Mutating an antibody Fv against Mini-ribonuclease 3

The starting design is an antibody Fv modelled against Mini-ribonuclease 3 from Cyanophyceae, possibly just one domain of that protein. All structures and outcomes here are computed rather than measured, so real binding may differ.

Target: MTLSDTQLRSLSPLALAYIGDAVYELFVRSCYLVPPQRVQAYHRQVVSQVRAEQQAHYLELLRPHLTQAEEEITRRGRNAAPKRRQRAQPADYQQATALEALMGYLYLTDSQRLVEVLSYLPLNEEAP

Starting design: VH: EVQLQESGPSLVKPSQTLSLTCSVTGDPKKNSLRSWIRKFPGNKLEYMGYILAPIFIGYHPSLKSRISITRDTSKNQYYLQLNSVTTEDTATYYCASLALEVWGAGTTVTVSS VL: DIVLTQSPATLSVTPGDSVSLSCRASQSVRDKLHWYQQKSHESPRLLIKYTSSLLSGIPSRFSGSGSGTDFTLSINSVETEDFGMYFCQQSYNDPMTFGGGTKLEIK

Backbone model:
Amino acid sequence: MTLSDTQLRSLSPLALAYIGDAVYELFVRSCYLVPPQRVQAYHRQVVSQVRAEQQAHYLELLRPHLTQAEEEITRRGRNAAPKRRQRAQPADYQQATALEALMGYLYLTDSQRLVEVLSYLPLNEEAP
Amino acid sequence: EVQLQESGPSLVKPSQTLSLTCSVTGDPKKNSLRSWIRKFPGNKLEYMGYILAPIFIGYHPSLKSRISITRDTSKNQYYLQLNSVTTEDTATYYCASLALEVWGAGTTVTVSS
Amino acid sequence: DIVLTQSPATLSVTPGDSVSLSCRASQSVRDKLHWYQQKSHESPRLLIKYTSSLLSGIPSRFSGSGSGTDFTLSINSVETEDFGMYFCQQSYNDPMTFGGGTKLEIK
């Protein structure tokens, strides 16, 4: 799953966040699909993990594990978050965009690192 | 402090299914990503696959038709099944963290008549 | 699959010697190349990840270098505890693959 270096460098941080949103959601849904639940309960668990404040918290948990290149991607994602749409938008939205940009970047450049980074997130755990 | 321990039969006959268990202790997260690796006679290592979530699993392409990696989070155990084994599946089998930083002690499985 | 070729297959040295172990990839793996040590009767032990990042607890006499297709593990002043097998591993493309290993043995 690899773009050329030129193609990769031409992708905006928001485009990375856009595909990263799908990647992250696929992972979250995969964590709660089994054992089977009523669809409403399943949906609530997924929503709780994809909310901006939860994603912001997860990015902070990841920071000790990130390389310099990965930190740069998170900074670019945070800075690219739409400012005109968030007159009072919380810092959580910016950090959620940063997490998603990281997910998108890794999905496109290093799938094994993506899996490793996802493994640091506590939602790998089924309920205690 | 995380410890991984492989267990299972040391001898399996050709055409049978090899089943191994990885038991994990000392991990504050009950669910961690786990990988299976094997080492053949002659010091050749092969990454077999991993499990990250119940339906988020990766397998080595050459094994895809006969391998299954699963887990039981209530027991903090991870399982490897390899169907239709041949003598070429004789190896020491390891479970490890995804980053391959923590490895189990390994268990040697011989496939022989 | 990306093939990793390690050379030499065996390297015989006296404690105190400095050595270099080679790993060549069949195509670029950028910096996604890792080094492991496996002593007799032990499990593999990760020494270096991402070409040159030394894991905590690994002696500073170990270092890694290279990029793309050509990588080197260096041991400055080999100690008796260093004898054993050394493997490189790439994580750039699926499936992840290992090199065939270099045996470091006492002369």

Antibody residues carry H: or L: for the heavy or light chain and are numbered sequentially along each chain. Residues without a prefix belong to the target.

CDR-H2 lies across two helical stretches of the target, with H:Leu52 and H:Phe56 against a hydrophobic patch around Phe27 and Leu118. CDR-H1 reaches toward the C-terminal tail, while L:Arg30 and L:Lys32 form salt bridges with Asp5 and Asp110. Each design is compared with the template, the best design up to that point.

1. What does H:Phe56→Leu do to a CDR-H2 position that rests against Phe27, Ser30 and Leu118? Predicted affinity decreases, and the model cannot place the antibody with confidence. Leucine is still hydrophobic, so the inference is that this patch favors the broad face of a ring.

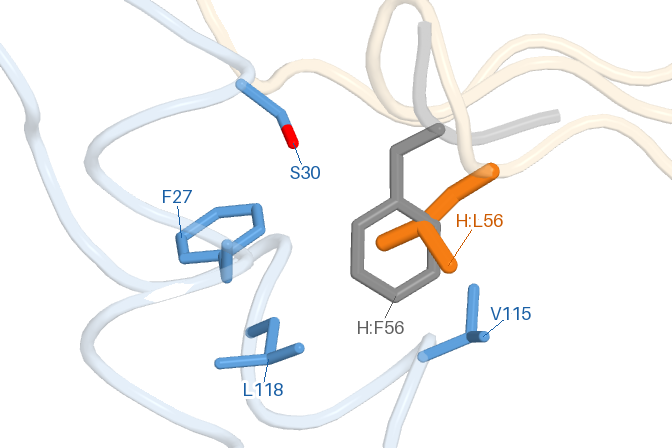
H:Phe56→Leu beside Phe27, Ser30, Val115 and Leu118, with the old side chain gray, the new one orange and target residues blue. Dashes in these pictures mark polar contacts in a single prediction; the text follows the consensus of the predictions, so the two can differ.

2. How does L:Arg30→Lys fare in CDR-L1, where arginine pairs with Asp5? It is predicted to be neutral, and the template stays. Lysine makes the same salt bridge, suggesting that either positive side chain serves.

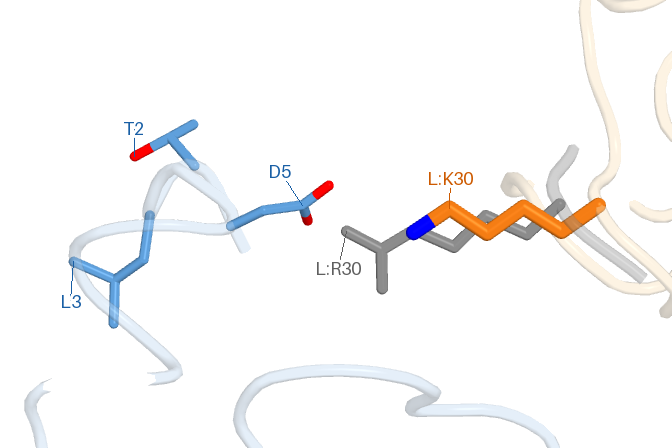
L:Arg30→Lys with Thr2, Leu3 and Asp5.

3. What follows from H:Tyr50→Pro + H:Leu52→Tyr + H:Leu98→Phe? H:Tyr50 touches Val115, H:Leu52 nestles among Phe27, Val115, Leu118 and Ser119, and H:Leu98 in CDR-H3 has no lasting target contact. Predicted affinity hardly changes, so none is kept. The antibody shifts: H:Pro50 loses contact, H:Tyr52 only grazes Ser30 and Cys31, and H:Phe98 meets Val115, Glu116 and Ser119. Gains in CDR-H3 may offset losses in CDR-H2.

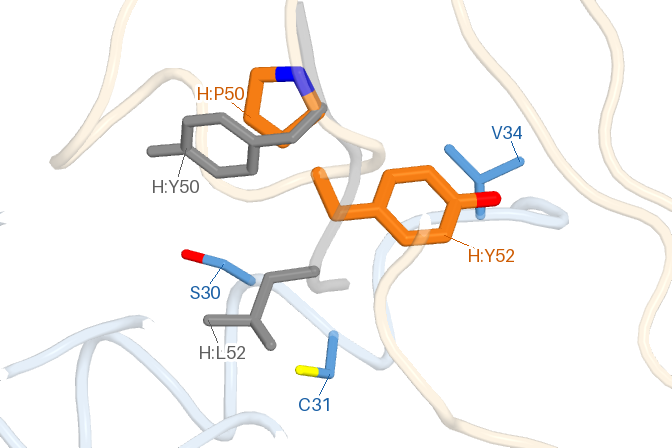
H:Leu52→Tyr + H:Tyr50→Pro near Ser30, Cys31 and Val34, with the old binder laid onto the new pose.

4. And H:Asn31→His + H:Leu52→Val + H:Ile55→His? Besides the leucine in the patch, this replaces an asparagine that hydrogen-bonds to the Asn124 backbone and lies against Glu125, and an isoleucine touching Ser30 and Leu33. The combination is predicted to be strongly deleterious. No reliable binding arrangement emerges. Thinner hydrophobic packing is a plausible cause, but no single mutation can be blamed.

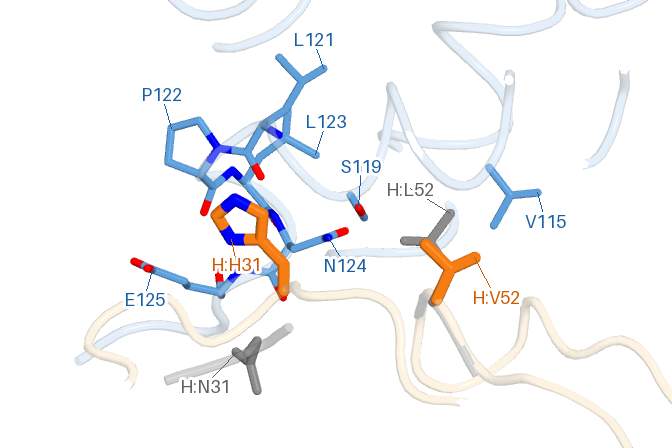
H:Asn31→His + H:Leu52→Val laid onto the template's pose, near Val115, Ser119 and Leu121 through Glu125.

5. What comes of L:Asp94→Asn, which removes a charge from a CDR-L3 residue that just brushes Ser111? It is predicted to be harmless but no gain, and aspartate stays. The amide hydrogen-bonds to Ser111, perhaps a bond too exposed to water to add much.

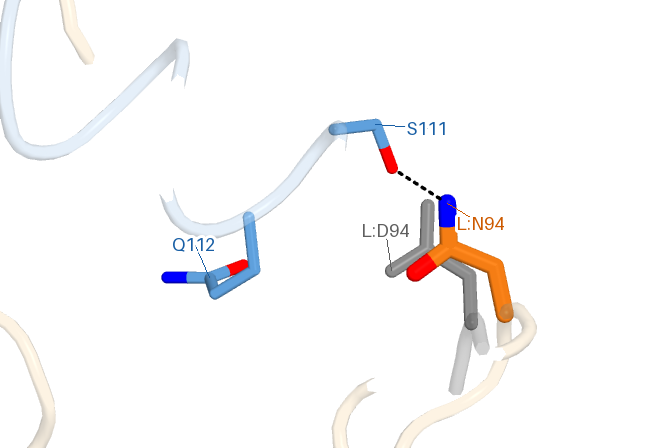
L:Asp94→Asn with Ser111 and Gln112.

6. How does the patch of Phe27, Val115, Leu118 and Ser119 respond to H:Leu52→Phe? Predicted affinity decreases sharply. The complex has no dependable geometry to inspect, though a rigid ring may fit poorly where branched leucine sits. Tyrosine was tolerated here in design 3, but with other mutations and in a shifted pose.

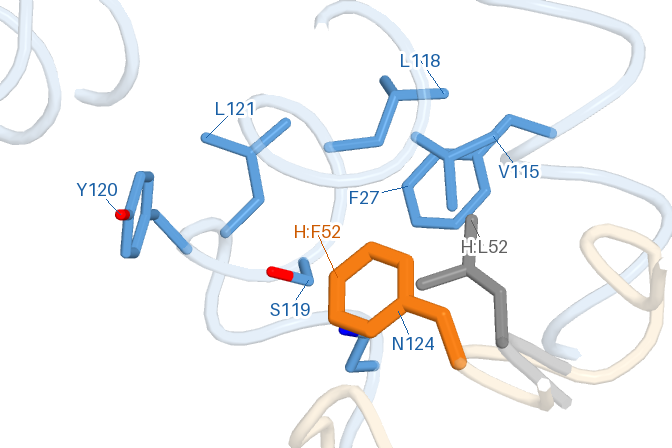
H:Leu52→Phe laid onto the template's pose, among Phe27, Val115, Leu118 and Ser119.

7. What about H:Leu52→Lys, a flexible, charged side chain facing those same residues? This design underperforms badly in silico, and its placement on the target is uncertain. Burying a charge against a largely nonpolar surface is probably costly.

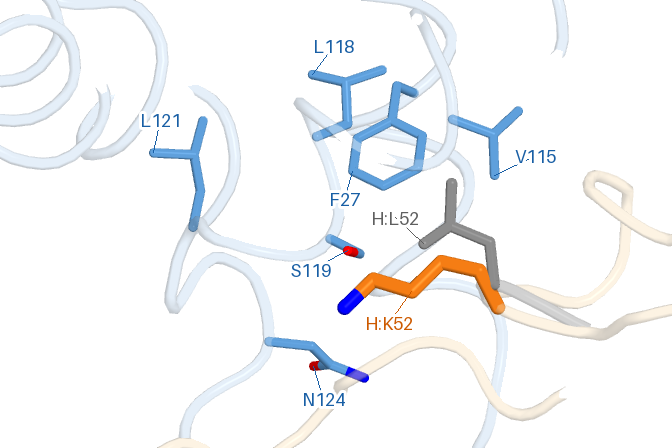
H:Leu52→Lys with Phe27, Val115, Leu118 and Ser119.

8. Next door, alanine touches Cys31, so what does H:Ala53→Gln bring? The mutation is predicted to be neutral and is not carried forward. Glutamine reaches Phe27 as well as Cys31, while H:Ile55 lets go of Leu33. There seems to be room for a longer side chain, without net reward.

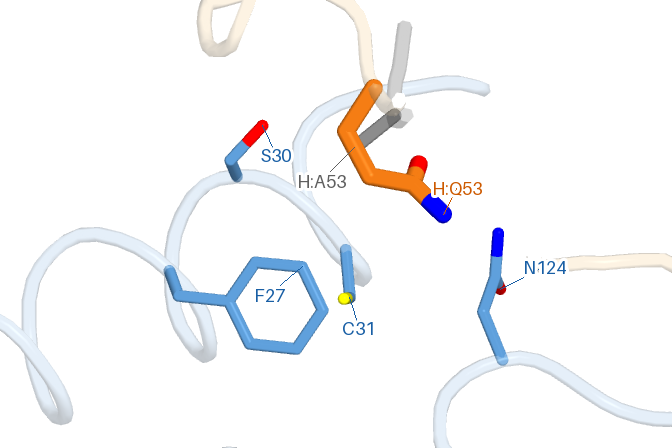
H:Ala53→Gln with Phe27, Ser30, Cys31 and Asn124.

9. What happens with H:Lys29→Asn + H:Pro54→Ala + H:Leu98→Asn, spread over the heavy-chain CDRs? The lysine hydrogen-bonds to the Ser119 backbone, the proline skims Ser30, Cys31 and Val34, and the leucine makes no persistent contact. The design outperforms the template in silico and replaces it. In a shifted pose, H:Asn29 lies against Glu125, and H:Asn98 stays clear of the target. H:Ala54 touches Ser30 and Leu33 and forms a backbone-to-backbone hydrogen bond with Ser30, while L:Tyr50 gains a hydrogen bond to Glu116. Removing proline frees a backbone NH and may let CDR-H2 settle, but the credit belongs to the set.

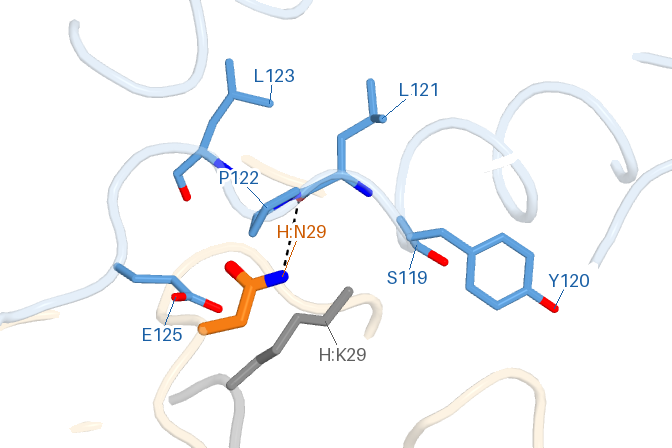
H:Lys29→Asn beside the target stretch from Ser119 to Glu125.

10. How does this template take H:Pro28→Leu + H:Tyr50→Ile + H:Phe56→Gln? The proline barely reaches Glu126, the tyrosine rests on Val115, and the phenylalanine now covers Leu26, Phe27 and Leu118. The set is predicted to be very harmful, leaving no trustworthy pose. Losing both rings from the hydrophobic surface could explain it, though the mutations are not separated.

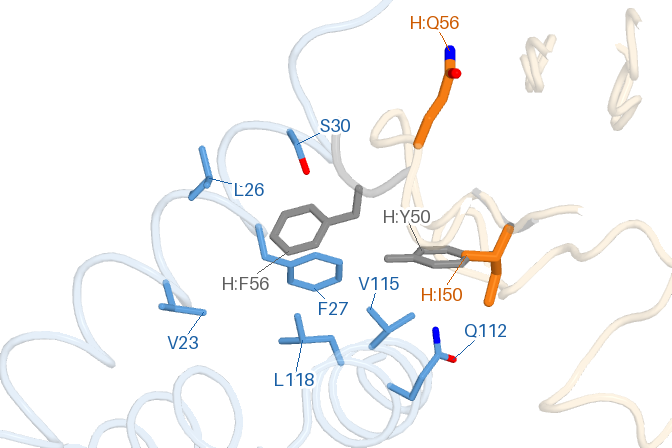
H:Phe56→Gln + H:Tyr50→Ile laid onto the template's pose, near Leu26, Phe27, Val115 and Leu118.

11. With the ring now against Leu26, Phe27 and Leu118, what does H:Phe56→Leu do in this setting? It is predicted to be deleterious. Leucine holds only Phe27, which supports the idea that phenylalanine is needed to span the patch.

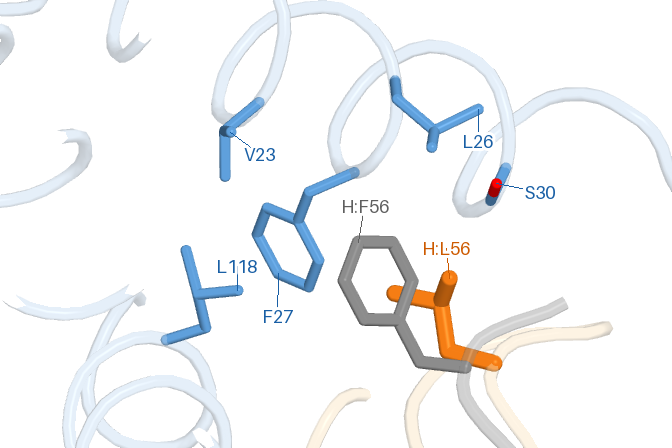
H:Phe56→Leu with Val23, Leu26, Phe27, Ser30 and Leu118.

12. What is the effect of H:Asn29→Val, where asparagine leans on Glu125? Predicted affinity is essentially unchanged, and asparagine stays. Valine finds no regular partner on the target, so the Glu125 contact appears to be worth little.

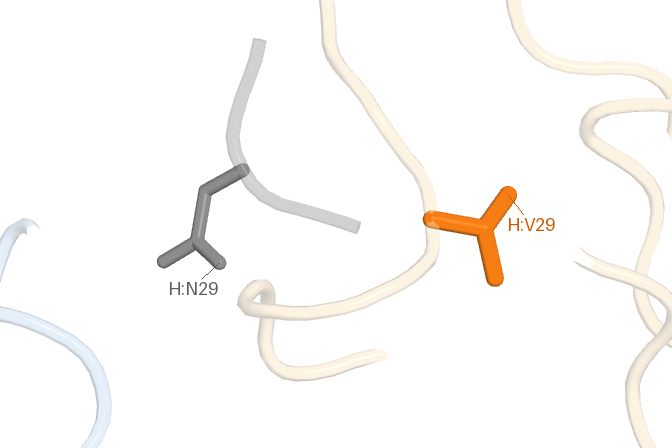
H:Asn29→Val with the old binder laid onto the new pose and no target residue near enough to draw.

13. How does H:Leu52→Tyr behave on its own, with leucine still seated among Phe27, Val115, Leu118 and Ser119? It underperforms the template in silico. Tyrosine touches the same residues, but H:Ala53 loses Phe27 and Ser30, and H:Phe56 loses Leu26. The ring may push its neighbors off the helix, a cost that a new hydrogen bond from H:Glu101 to Tyr120 does not appear to repay.

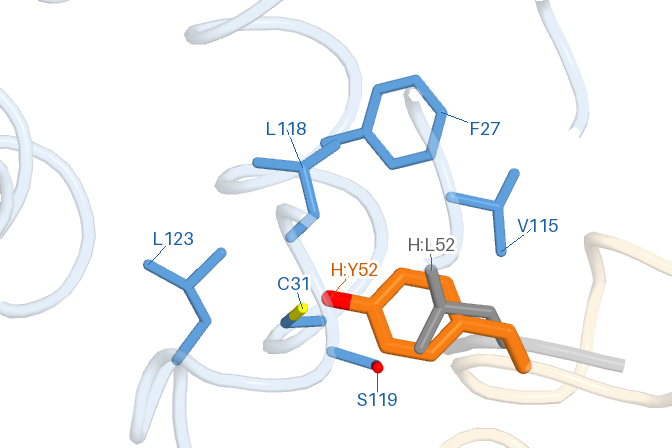
H:Leu52→Tyr with Phe27, Cys31, Val115, Leu118 and Ser119.

14. What does a hydroxyl do in H:Ala53→Ser, where alanine now contacts Phe27, Ser30 and Cys31? The mutation is predicted to be beneficial and enters the template. Serine sits against Ser30 and hydrogen-bonds to it. A short polar side chain probably secures the loop at the rim of the patch, with a bond that neither alanine nor the longer glutamine made.

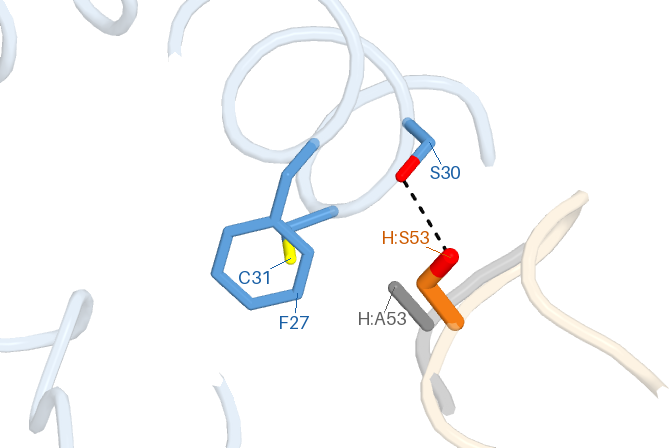
H:Ala53→Ser with Phe27, Ser30 and Cys31.

15. And H:Pro28→Ser, at a CDR-H1 position that now has no consistent contact with the target? Predicted affinity increases, and this design becomes the template. Serine itself only grazes Asn124, but H:Lys30 gains Tyr32, and H:Asn31 gains Phe27 and a hydrogen bond to the Leu118 backbone. Meanwhile H:Asn29 gives up a bond to the Ser119 backbone, and H:Phe56 leaves Leu118. The benefit is likely indirect, with a less constrained loop seating its other residues better.

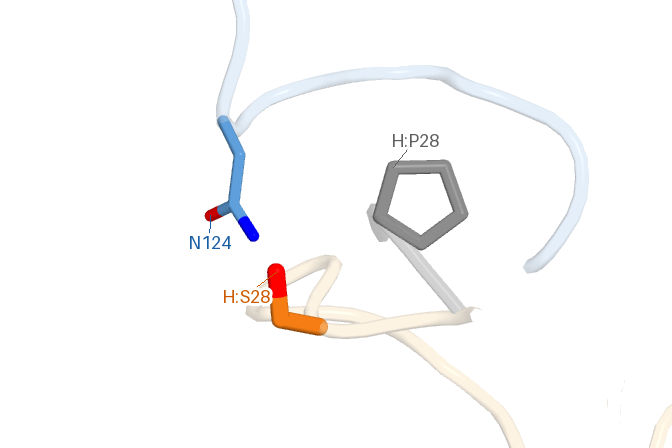
H:Pro28→Ser near Asn124, with the old binder laid onto the new pose.

16. What results from H:Asn31→Phe + H:Ser53→Gly + L:Met96→Gln? The asparagine touches Phe27 and Leu123 and bonds to the backbones of Leu118 and Leu121, the serine bonds to Ser30, and the methionine lies on Gln112. Predicted affinity decreases steeply. H:Phe31 contacts Cys31, Tyr32 and Leu123 but lacks the backbone bonds, H:Gly53 merely skims Phe27 and Cys31, and L:Gln96 hardly reaches Gln112. Lost hydrogen bonds may be responsible, though this design cannot apportion the damage.

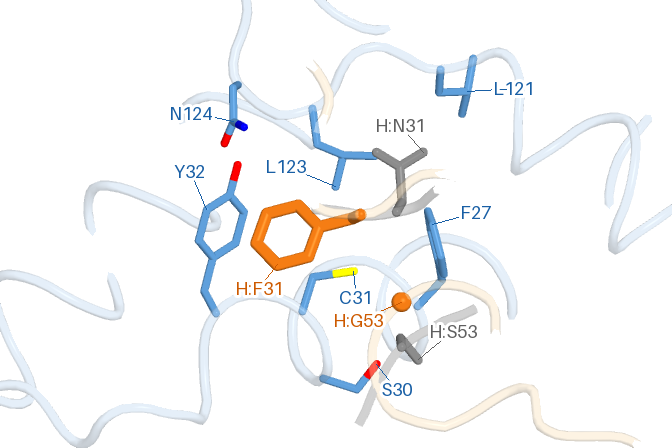
H:Asn31→Phe + H:Ser53→Gly with Phe27, Ser30, Cys31, Tyr32, Leu121 and Leu123.

17. What does H:Ser53→Gly do alone, removing the side chain that bonds to Ser30? It is predicted to be severely harmful. Glycine scarcely touches Cys31, and H:Lys30 loses Tyr32. Losing the hydroxyl and loosening the backbone probably both count. This mutation could suffice to explain design 16, so the other two mutations there remain unjudged.

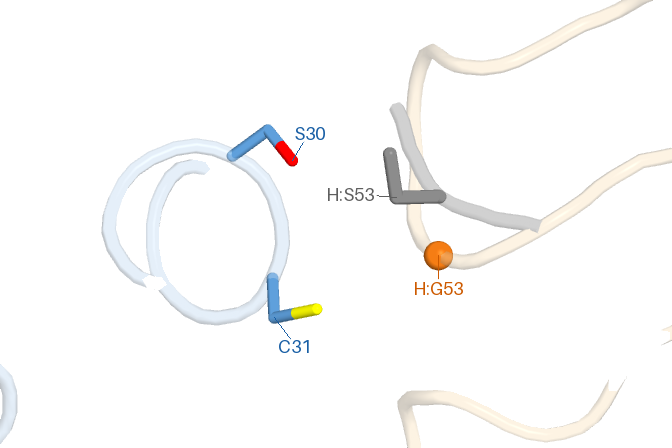
H:Ser53→Gly with Ser30 and Cys31.

The best design overall is design 15, which carries H:Pro28→Ser + H:Lys29→Asn + H:Ala53→Ser + H:Pro54→Ala + H:Leu98→Asn. It far outperforms the starting design in silico, although its modelled interface is only moderately confident.

Final design: VH: EVQLQESGPSLVKPSQTLSLTCSVTGDSNKNSLRSWIRKFPGNKLEYMGYILSAIFIGYHPSLKSRISITRDTSKNQYYLQLNSVTTEDTATYYCASNALEVWGAGTTVTVSS VL: DIVLTQSPATLSVTPGDSVSLSCRASQSVRDKLHWYQQKSHESPRLLIKYTSSLLSGIPSRFSGSGSGTDFTLSINSVETEDFGMYFCQQSYNDPMTFGGGTKLEIK

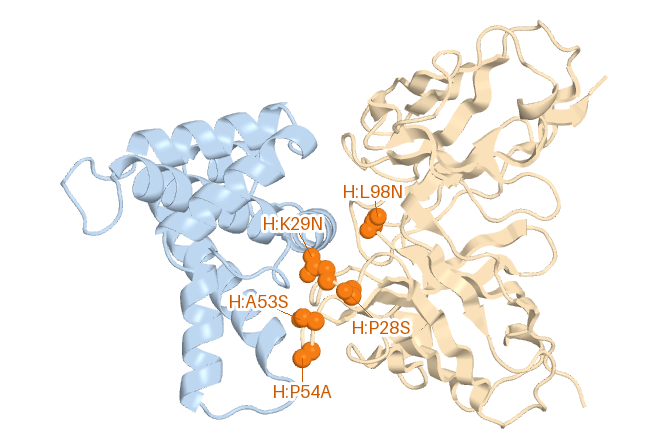
The whole final complex, with the target pale blue, the binder pale orange and side chains that differ from the start as orange spheres.

So what does this target want from a binder? The predictions favor close hydrophobic packing across its helices: leucine at H:52 against Phe27, Val115, Leu118 and Ser119, and phenylalanine at H:56 over Leu26 and Phe27, with H:Leu33 and H:Tyr50 on Val115. At the rim they favor a small hydrogen-bonding side chain, serine at H:53, facing Ser30. They also favor serine over proline at H:28, which accompanies H:Asn31 bonding to the backbones of both Leu118 and Leu121. Alanine at H:54 has support only as part of a set.

Around this core, the modelled light chain meets the target's acidic residues with positive charges: arginine or lysine at L:30 for Asp5, L:Lys32 for Asp110 and L:Lys49 for Glu116, although only L:30 was varied. H:29 and L:94 tolerate the substitutions tried. The predictions argue against shrinking the ring at H:56, placing a lysine or an aromatic ring at H:52 as a lone change, and stripping H:53 down to glycine.